# Side-chain replacements in a nanobody against a La-type RNA-binding domain

The target was an HTH La-type RNA-binding domain-containing protein from Emiliania huxleyi, possibly just one domain of it.

Target sequence: MAEAASDSSLAPPAELVSQLGFYFSDSNLRRDRFLIRLTGADGTGAVPIETLATFNRVAAHTQDVGVIVAALRQAPGLVVSDDEQSVRRVSPLP

The site combined helical residues (Arg33, Phe34, Arg37, Leu38, Glu50, Thr51, Thr54 and Asn56) with loop residues (Ala46, Pro48, Phe55, Gln85 and Ser86). The binder was a 114-residue nanobody.

Starting nanobody: QVQLQESGGGLVQAGGSLRLSCAASGSISSDSLAGWYRQAPGKQREFVAISLGDETRYAGSVKGRFTISRDNAKNTVYLQMNSLEPEDTAVYYCNVFDNDKNYWGQGTQVTVSA

The predicted pose of the binder on its target:
Amino acid sequence: MAEAASDSSLAPPAELVSQLGFYFSDSNLRRDRFLIRLTGADGTGAVPIETLATFNRVAAHTQDVGVIVAALRQAPGLVVSDDEQSVRRVSPLP
Amino acid sequence: QVQLQESGGGLVQAGGSLRLSCAASGSISSDSLAGWYRQAPGKQREFVAISLGDETRYAGSVKGRFTISRDNAKNTVYLQMNSLEPEDTAVYYCNVFDNDKNYWGQGTQVTVSA
Repeated sequence: MAEAASDSSLAPPAELVSQLGFYFSDSNLRRDRFLIRLTGADGTGAVPIETLATFNRVAAHTQDVGVIVAALRQAPGLVVSDDEQSVRRVSPLP
Repeated sequence: QVQLQESGGGLVQAGGSLRLSCAASGSISSDSLAGWYRQAPGKQREFVAISLGDETRYAGSVKGRFTISRDNAKNTVYLQMNSLEPEDTAVYYCNVFDNDKNYWGQGTQVTVSA
């Protein structure tokens, strides 16, 4: 049986996880003119992860897209695409 | 399937201007996300400018000097670069995100001499 060791040195910053979740939150997304054009009015369209990397609050944490992908996978209610290039909400905006 | 081709790069003295063009082959929607990124030797690719609808965003280091624009009739994205500095030296890449598909050009070299 493979070792079940977790490696916390690979964990994305918790503040980054929270910031990424906030962008897609019900309250923020519907008010973010830039993101809503990408996601559409119901909030389910994909956003390129490279685009999220351009956001000042994201860039302050990391320039490594792999760290951003890891953070997005930990944010509740978001799905990263199979090719790891985009992310979307699981549920439409209410 | 879209392919992107950059042009307009080259060597320019500091203080000069260049205009980059990015021609898209194939159909892209007028609401696609278009952008310019750059990569200097030994550095990660960095954001320069993006355009989505009538919204534009710029990296702080280029704000006020660079202008992104689009000609949707020609399927072309532009980057007007003014007041160039040696620190702007990089390969510049065009990027388009359309219908959940991400397209990148091959890049065009911009070299700014002191």

All structures and outcomes here were computed, not measured. Numbering runs sequentially along each chain, without an antibody scheme. Each candidate was made from, and compared with, the best design so far, called the template.

## Leucine 52 to isoleucine and aspartate 100 to asparagine

With leucine 52 changed to isoleucine and aspartate 100 to asparagine, predicted engagement was comparable to the starting design. In CDR2, Ile52 met the target's Phe34, Arg37 and Leu38, just as leucine had. In CDR3, position 100 only grazed target Ala46 either way. Neither replacement was kept.

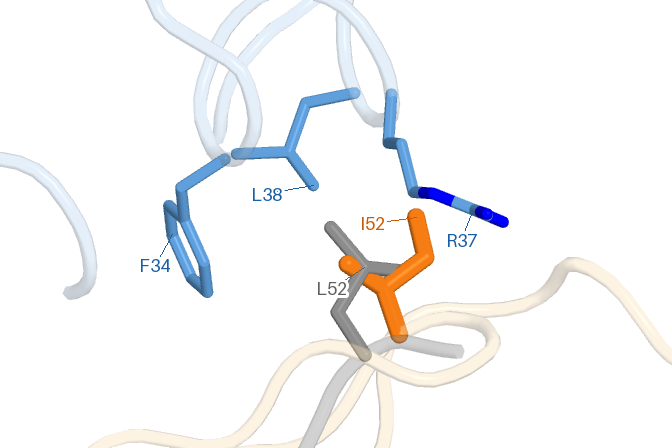
Leucine 52 to isoleucine beside target Phe34, Arg37 and Leu38, with the old side chain gray, the new one orange and target residues blue. Only one of the repeated predictions is pictured each time, with dashes for its possible hydrogen bonds; the text follows the consensus of the predictions, so the two can differ.

## Glutamate 55 to leucine

The candidate with glutamate 55 changed to leucine was predicted to grip more tightly. This CDR2 position traded a salt bridge with target Arg33 for packing against both Arg33 and Phe34. The binder's Arg57 also gained hydrogen bonds to target Thr54. Covering an aromatic ring and an arginine's hydrocarbon stem was probably worth more than the charge pair. This became the template.

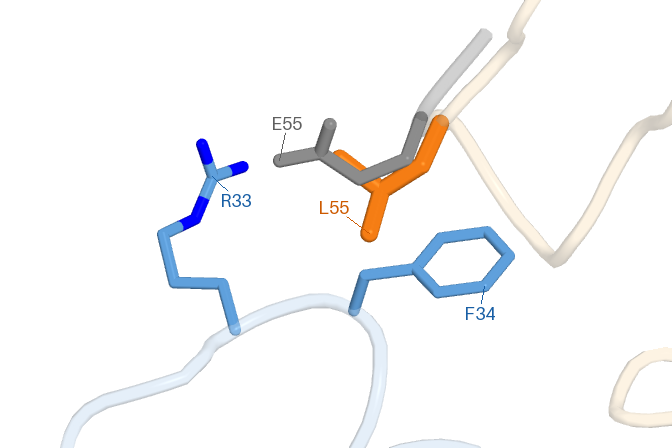
Glutamate 55 to leucine, with target Arg33 and Phe34.

## Isoleucine 50 to arginine and aspartate 98 to glutamine

The computed call for isoleucine 50 to arginine with aspartate 98 to glutamine was a gain. In CDR2, Ile50 had touched only target Phe34. The longer Arg50 kept that contact, reached Thr51 and hydrogen-bonded to Thr54. Nearby, the binder's Asp54 switched its salt bridge from target Arg37 to Arg33.

Position 98 in CDR3 had no lasting target contact before or after. That made arginine the easier explanation, but the pair was not separated, and both were carried forward.

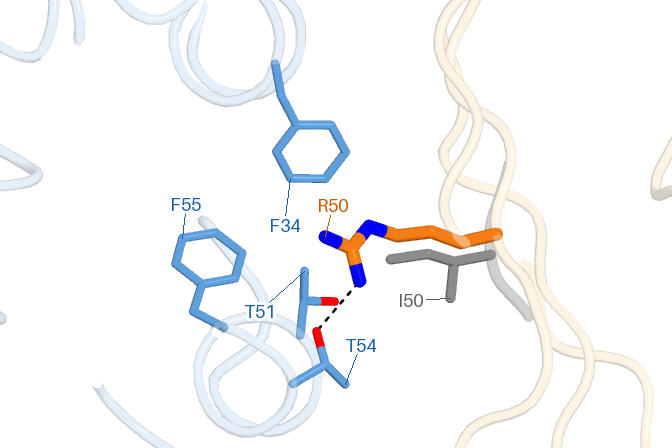
Isoleucine 50 to arginine, with target Phe34, Thr51, Thr54 and Phe55.

## Leucine 52 to histidine and leucine 55 to tyrosine

Changing leucine 52 to histidine and leucine 55 to tyrosine sharply reduced predicted engagement. Between them, the leucines had covered the target's Arg33, Phe34, Arg37 and Leu38. Two rigid, more polar rings may have fitted that surface poorly, but no reliable pose emerged, and neither could be blamed individually. The template stayed.

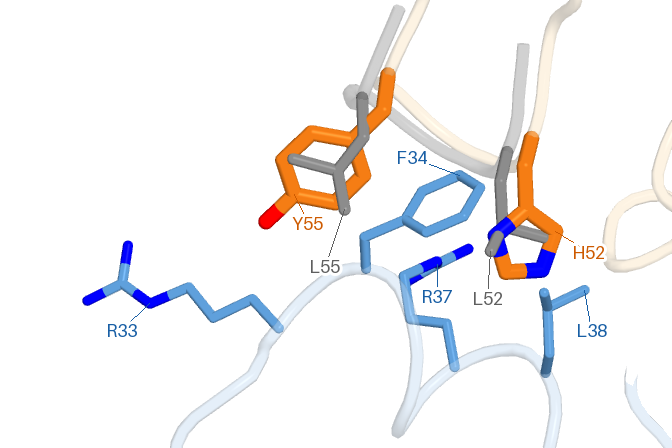
Leucine 52 to histidine and leucine 55 to tyrosine, with target Arg33, Phe34, Arg37 and Leu38.

## Leucine 52 to valine

With leucine 52 changed to valine, the modelled grip was far weaker. Valine still touched target Phe34, Arg37 and Leu38, although the binder's Arg57 lost its hydrogen bonds. Being one carbon shorter and branched closer to the backbone, valine may have filled the space less well. Leucine was retained.

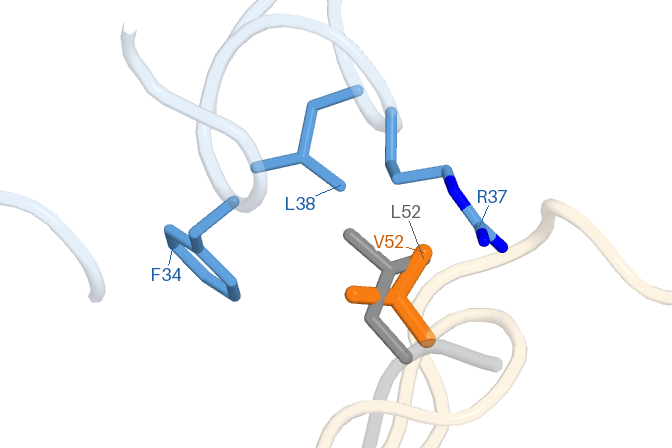
Leucine 52 to valine, with target Phe34, Arg37 and Leu38.

## Leucine 33 to proline

Leucine 33 to proline came out as a large predicted loss and was dropped. From CDR1, leucine had spanned the target's Phe34, Leu38, Pro48 and Thr51, whereas proline reached only Leu38. The lost coverage was the likely cost, though proline also restricts the backbone and removes its amide hydrogen.

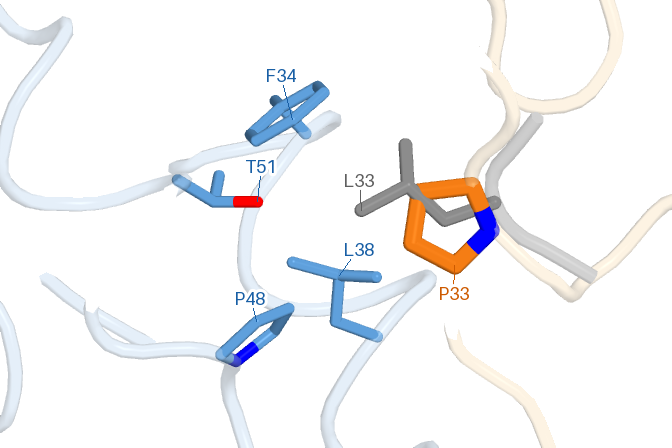
Leucine 33 to proline, with target Phe34, Leu38, Pro48 and Thr51.

## Arginine 57 to threonine

Arginine 57 to threonine left predicted engagement about level, so the template stood. This CDR2 arginine had hydrogen-bonded to target Asn56 and the backbone of target Thr54, while threonine made no persistent contact. Those bonds apparently added little, or were offset by a regained salt bridge from binder Asp54 to target Arg37.

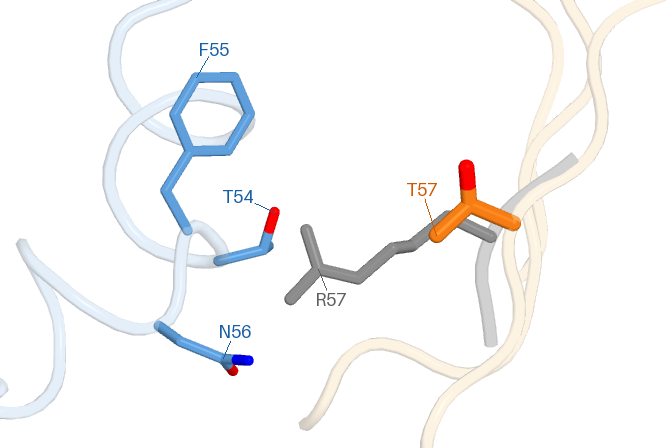
Arginine 57 to threonine, with target Thr54, Phe55 and Asn56.

## Leucine 52 to isoleucine

The form carrying leucine 52 to isoleucine, now without a second replacement, was predicted to hold less tightly and was set aside. It still met target Phe34, Arg37 and Leu38. The binder's Arg57 lost its hydrogen bonds, but the threonine candidate had tolerated that.

Isoleucine shares valine's early branch, so shape may have mattered. Since it had been neutral alongside Asn100 in the starting design, any such penalty seemed to depend on the surrounding sequence.

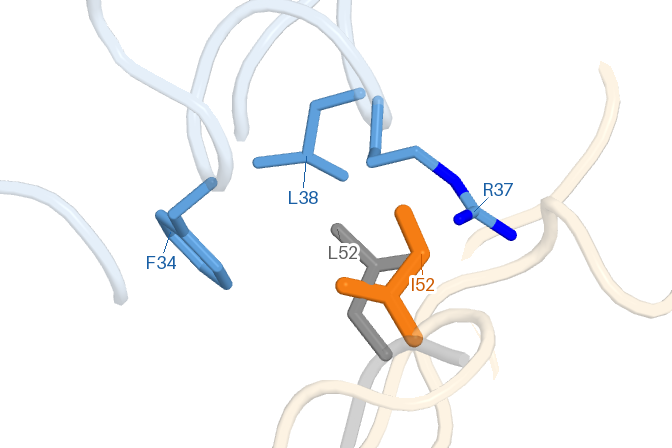
Leucine 52 to isoleucine, with target Phe34, Arg37 and Leu38.

## Arginine 50 to phenylalanine

The predicted result for arginine 50 to phenylalanine was a loss. The ring lay against target Phe34, Thr51 and Thr54 but could not supply arginine's hydrogen bond to Thr54. A rigid, nonpolar group may have suited this partly polar patch less well. Arginine stayed.

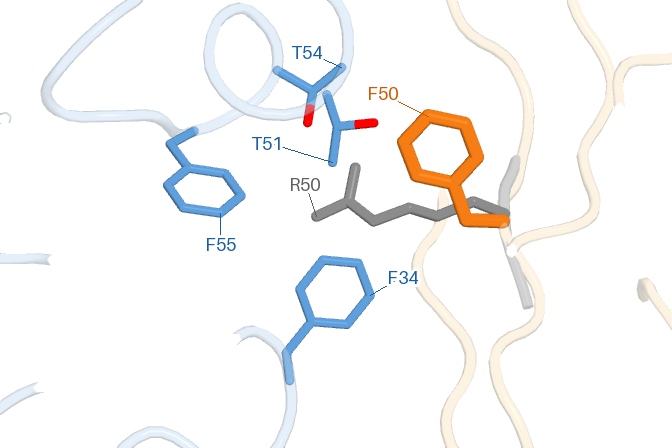
Arginine 50 to phenylalanine, with target Phe34, Thr51, Thr54 and Phe55.

## Arginine 50 to tyrosine

Arginine 50 to tyrosine lowered computed engagement and was not kept. Tyrosine packed against the same three target residues as phenylalanine and also hydrogen-bonded to Thr54. That bond alone therefore could not explain the preference for arginine. Its flexibility or positive charge may have counted, but the contacts did not settle which.

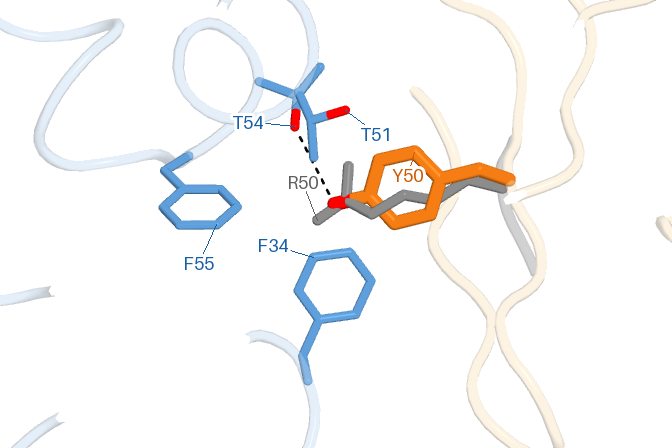
Arginine 50 to tyrosine, with target Phe34, Thr51, Thr54 and Phe55.

## Glycine 53 to aspartate

With glycine 53 changed to aspartate, the nanobody was expected to grip about as tightly as the template. Glycine in CDR2 had only brushed target Arg37, whereas aspartate packed against it and formed a salt bridge. The cost of taking water from the charges, or of losing glycine's backbone freedom, may have cancelled the benefit. Glycine remained.

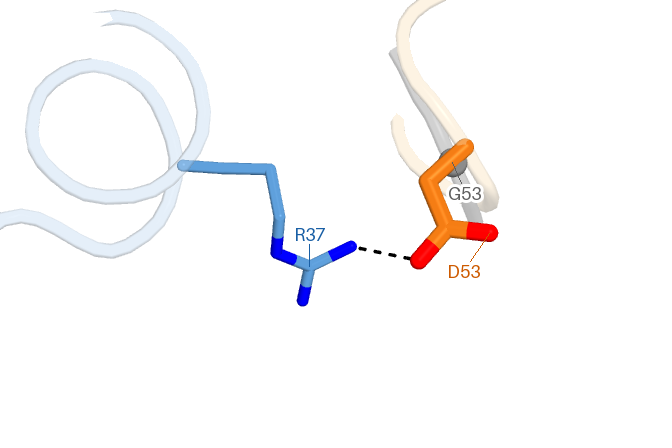
Glycine 53 to aspartate, with target Arg37.

## Arginine 57 to tyrosine

The computed call for arginine 57 to tyrosine was essentially no change, and the template stood. Tyrosine gave up the hydrogen bonds to target Thr54 and Asn56 and rested against Phe34 instead. Three quite different side chains had now fared alike, suggesting a permissive position.

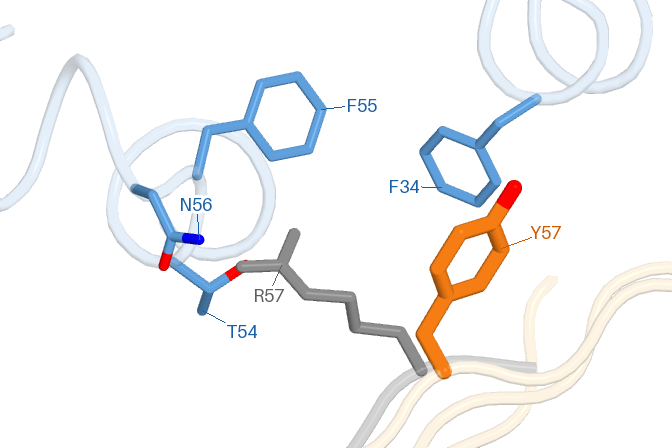
Arginine 57 to tyrosine, with target Phe34, Thr54, Phe55 and Asn56.

## Aspartate 54 to glutamate and phenylalanine 97 to leucine

Predicted engagement fell steeply with aspartate 54 changed to glutamate and phenylalanine 97 to leucine. In the template, CDR2's Asp54 paired with target Arg33, and CDR3's Phe97 lay against target Leu38, Ala46 and Pro48. The replacements lengthened the acid and removed the ring. With no dependable pose, their effects could not be untangled, and both were discarded.

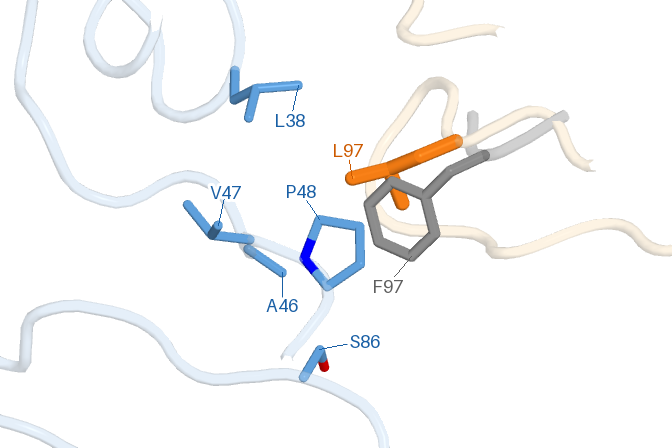
Phenylalanine 97 to leucine, with target Leu38, Ala46, Val47, Pro48 and Ser86.

## Phenylalanine 97 to tyrosine

The phenylalanine 97 to tyrosine form had a weaker predicted hold and was dropped. Tyrosine stayed against target Ala46 and Pro48 and added a hydrogen bond to the Ala46 backbone, but lost Leu38. Accommodating the hydroxyl may have drawn the ring away from its nonpolar seat.

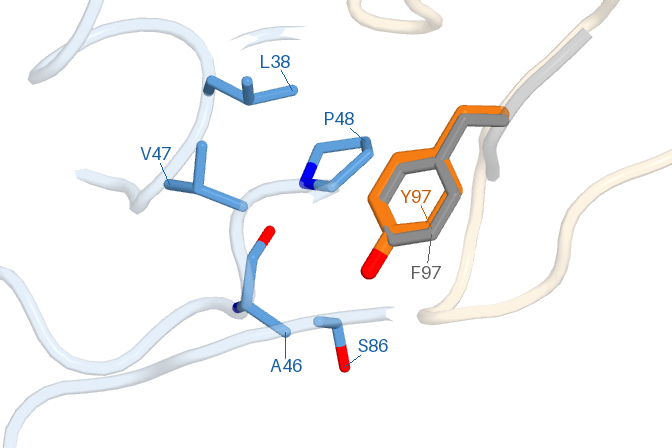
Phenylalanine 97 to tyrosine, with target Leu38, Ala46, Val47, Pro48 and Ser86.

## Phenylalanine 97 to isoleucine

Phenylalanine 97 to isoleucine was computed to be a large loss, so phenylalanine stayed. The candidate could not be placed on the target with confidence. Hydrophobicity alone seemed insufficient, and the surface around target Leu38, Ala46 and Pro48 probably needed a broad, flat ring.

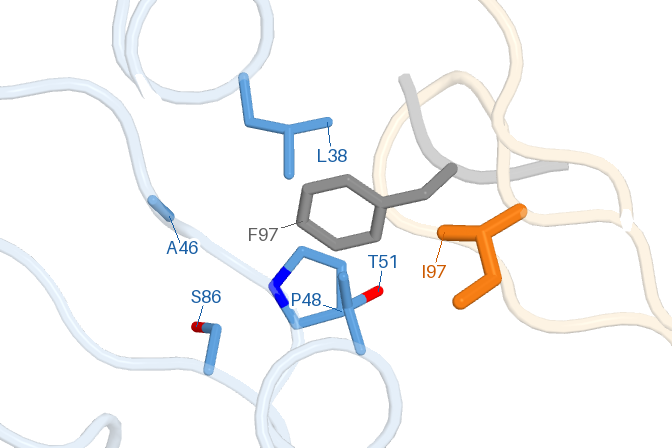
Phenylalanine 97 to isoleucine, with target Leu38, Ala46, Pro48, Thr51 and Ser86.

## Arginine 50 to isoleucine and leucine 55 to glutamate

Reverting arginine 50 to isoleucine and leucine 55 to glutamate greatly reduced modelled engagement. Ile50 kept target Phe34 but lost Thr51 and Thr54. Glu55 only skimmed target Arg33 and Phe34, and the binder's Asp54 lost its salt bridge to Arg33. Gln98 was still present, so it could not sustain the earlier gains by itself. The template was unchanged.

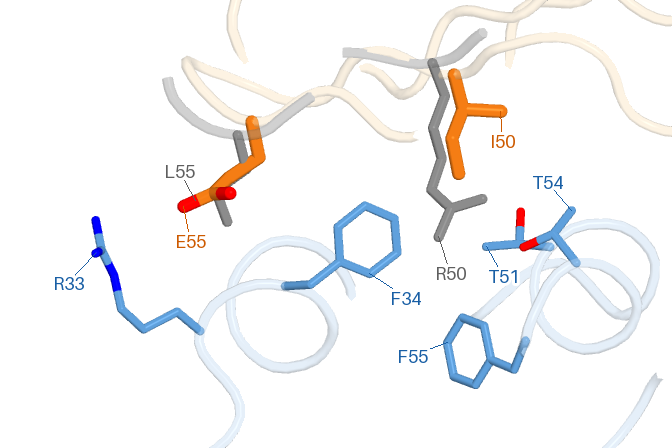
Arginine 50 to isoleucine and leucine 55 to glutamate, with target Arg33, Phe34, Thr51, Thr54 and Phe55.

## Asparagine 102 to methionine

With asparagine 102 changed to methionine, the predicted grip was tighter. In the template, this CDR3 asparagine had made only glancing contact with target Gln85. Methionine settled against target Pro48, plausibly extending the nonpolar cover provided by the binder's Leu33 and Phe97. Binder Asp54 also regained target Arg37, and framework Trp104 met target Glu50. This candidate became the template.

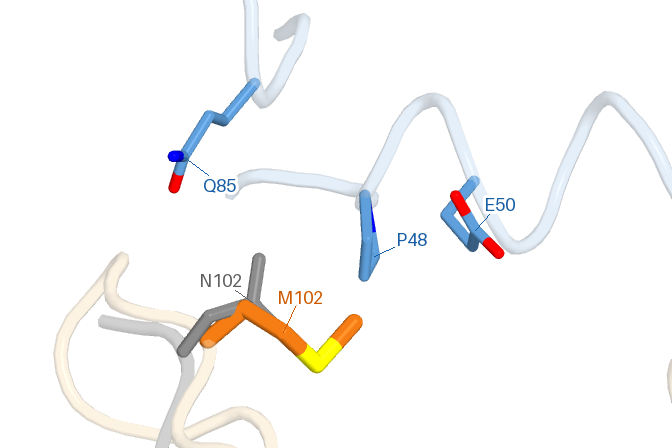
Asparagine 102 to methionine, with target Pro48, Glu50 and Gln85.

## The overall best design

That last template was the best overall, carrying isoleucine 50 to arginine, glutamate 55 to leucine, aspartate 98 to glutamine and asparagine 102 to methionine. Its predicted binding was far better than the starting design's, with a confidently modelled interface.

Final nanobody: QVQLQESGGGLVQAGGSLRLSCAASGSISSDSLAGWYRQAPGKQREFVARSLGDLTRYAGSVKGRFTISRDNAKNTVYLQMNSLEPEDTAVYYCNVFQNDKMYWGQGTQVTVSA

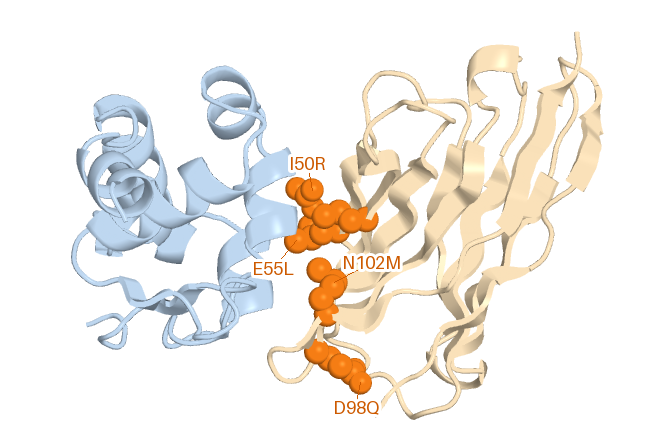
The whole final complex, with the target pale blue, the binder pale orange and side chains that differ from the start as orange spheres.

## What this target wants from a binder

The predictions favored well-shaped nonpolar cover over the target's Phe34, Leu38 and Pro48. On the binder, that meant leucines at 33, 52 and 55, phenylalanine at 97 and flexible methionine at 102. At binder position 50, arginine was preferred to either aromatic tried, lying along target Phe34 and Thr51 and hydrogen-bonding to Thr54.

Salt bridges accompanied this packing, with binder Asp31 meeting target Arg37, binder Asp54 meeting Arg33 and Arg37, and framework Arg45 meeting target Glu50. Their individual worth was not isolated. An extra acid at binder position 53 brought no predicted benefit, and position 57 was tolerant.

The predictions argued against proline at binder position 33, early branching at 52 in the improved template, glutamate at 55, and either removing the ring or adding a hydroxyl at 97. A new hydrogen bond or salt bridge did not by itself make a better candidate, and keeping the same contact partners did not guarantee the same predicted grip.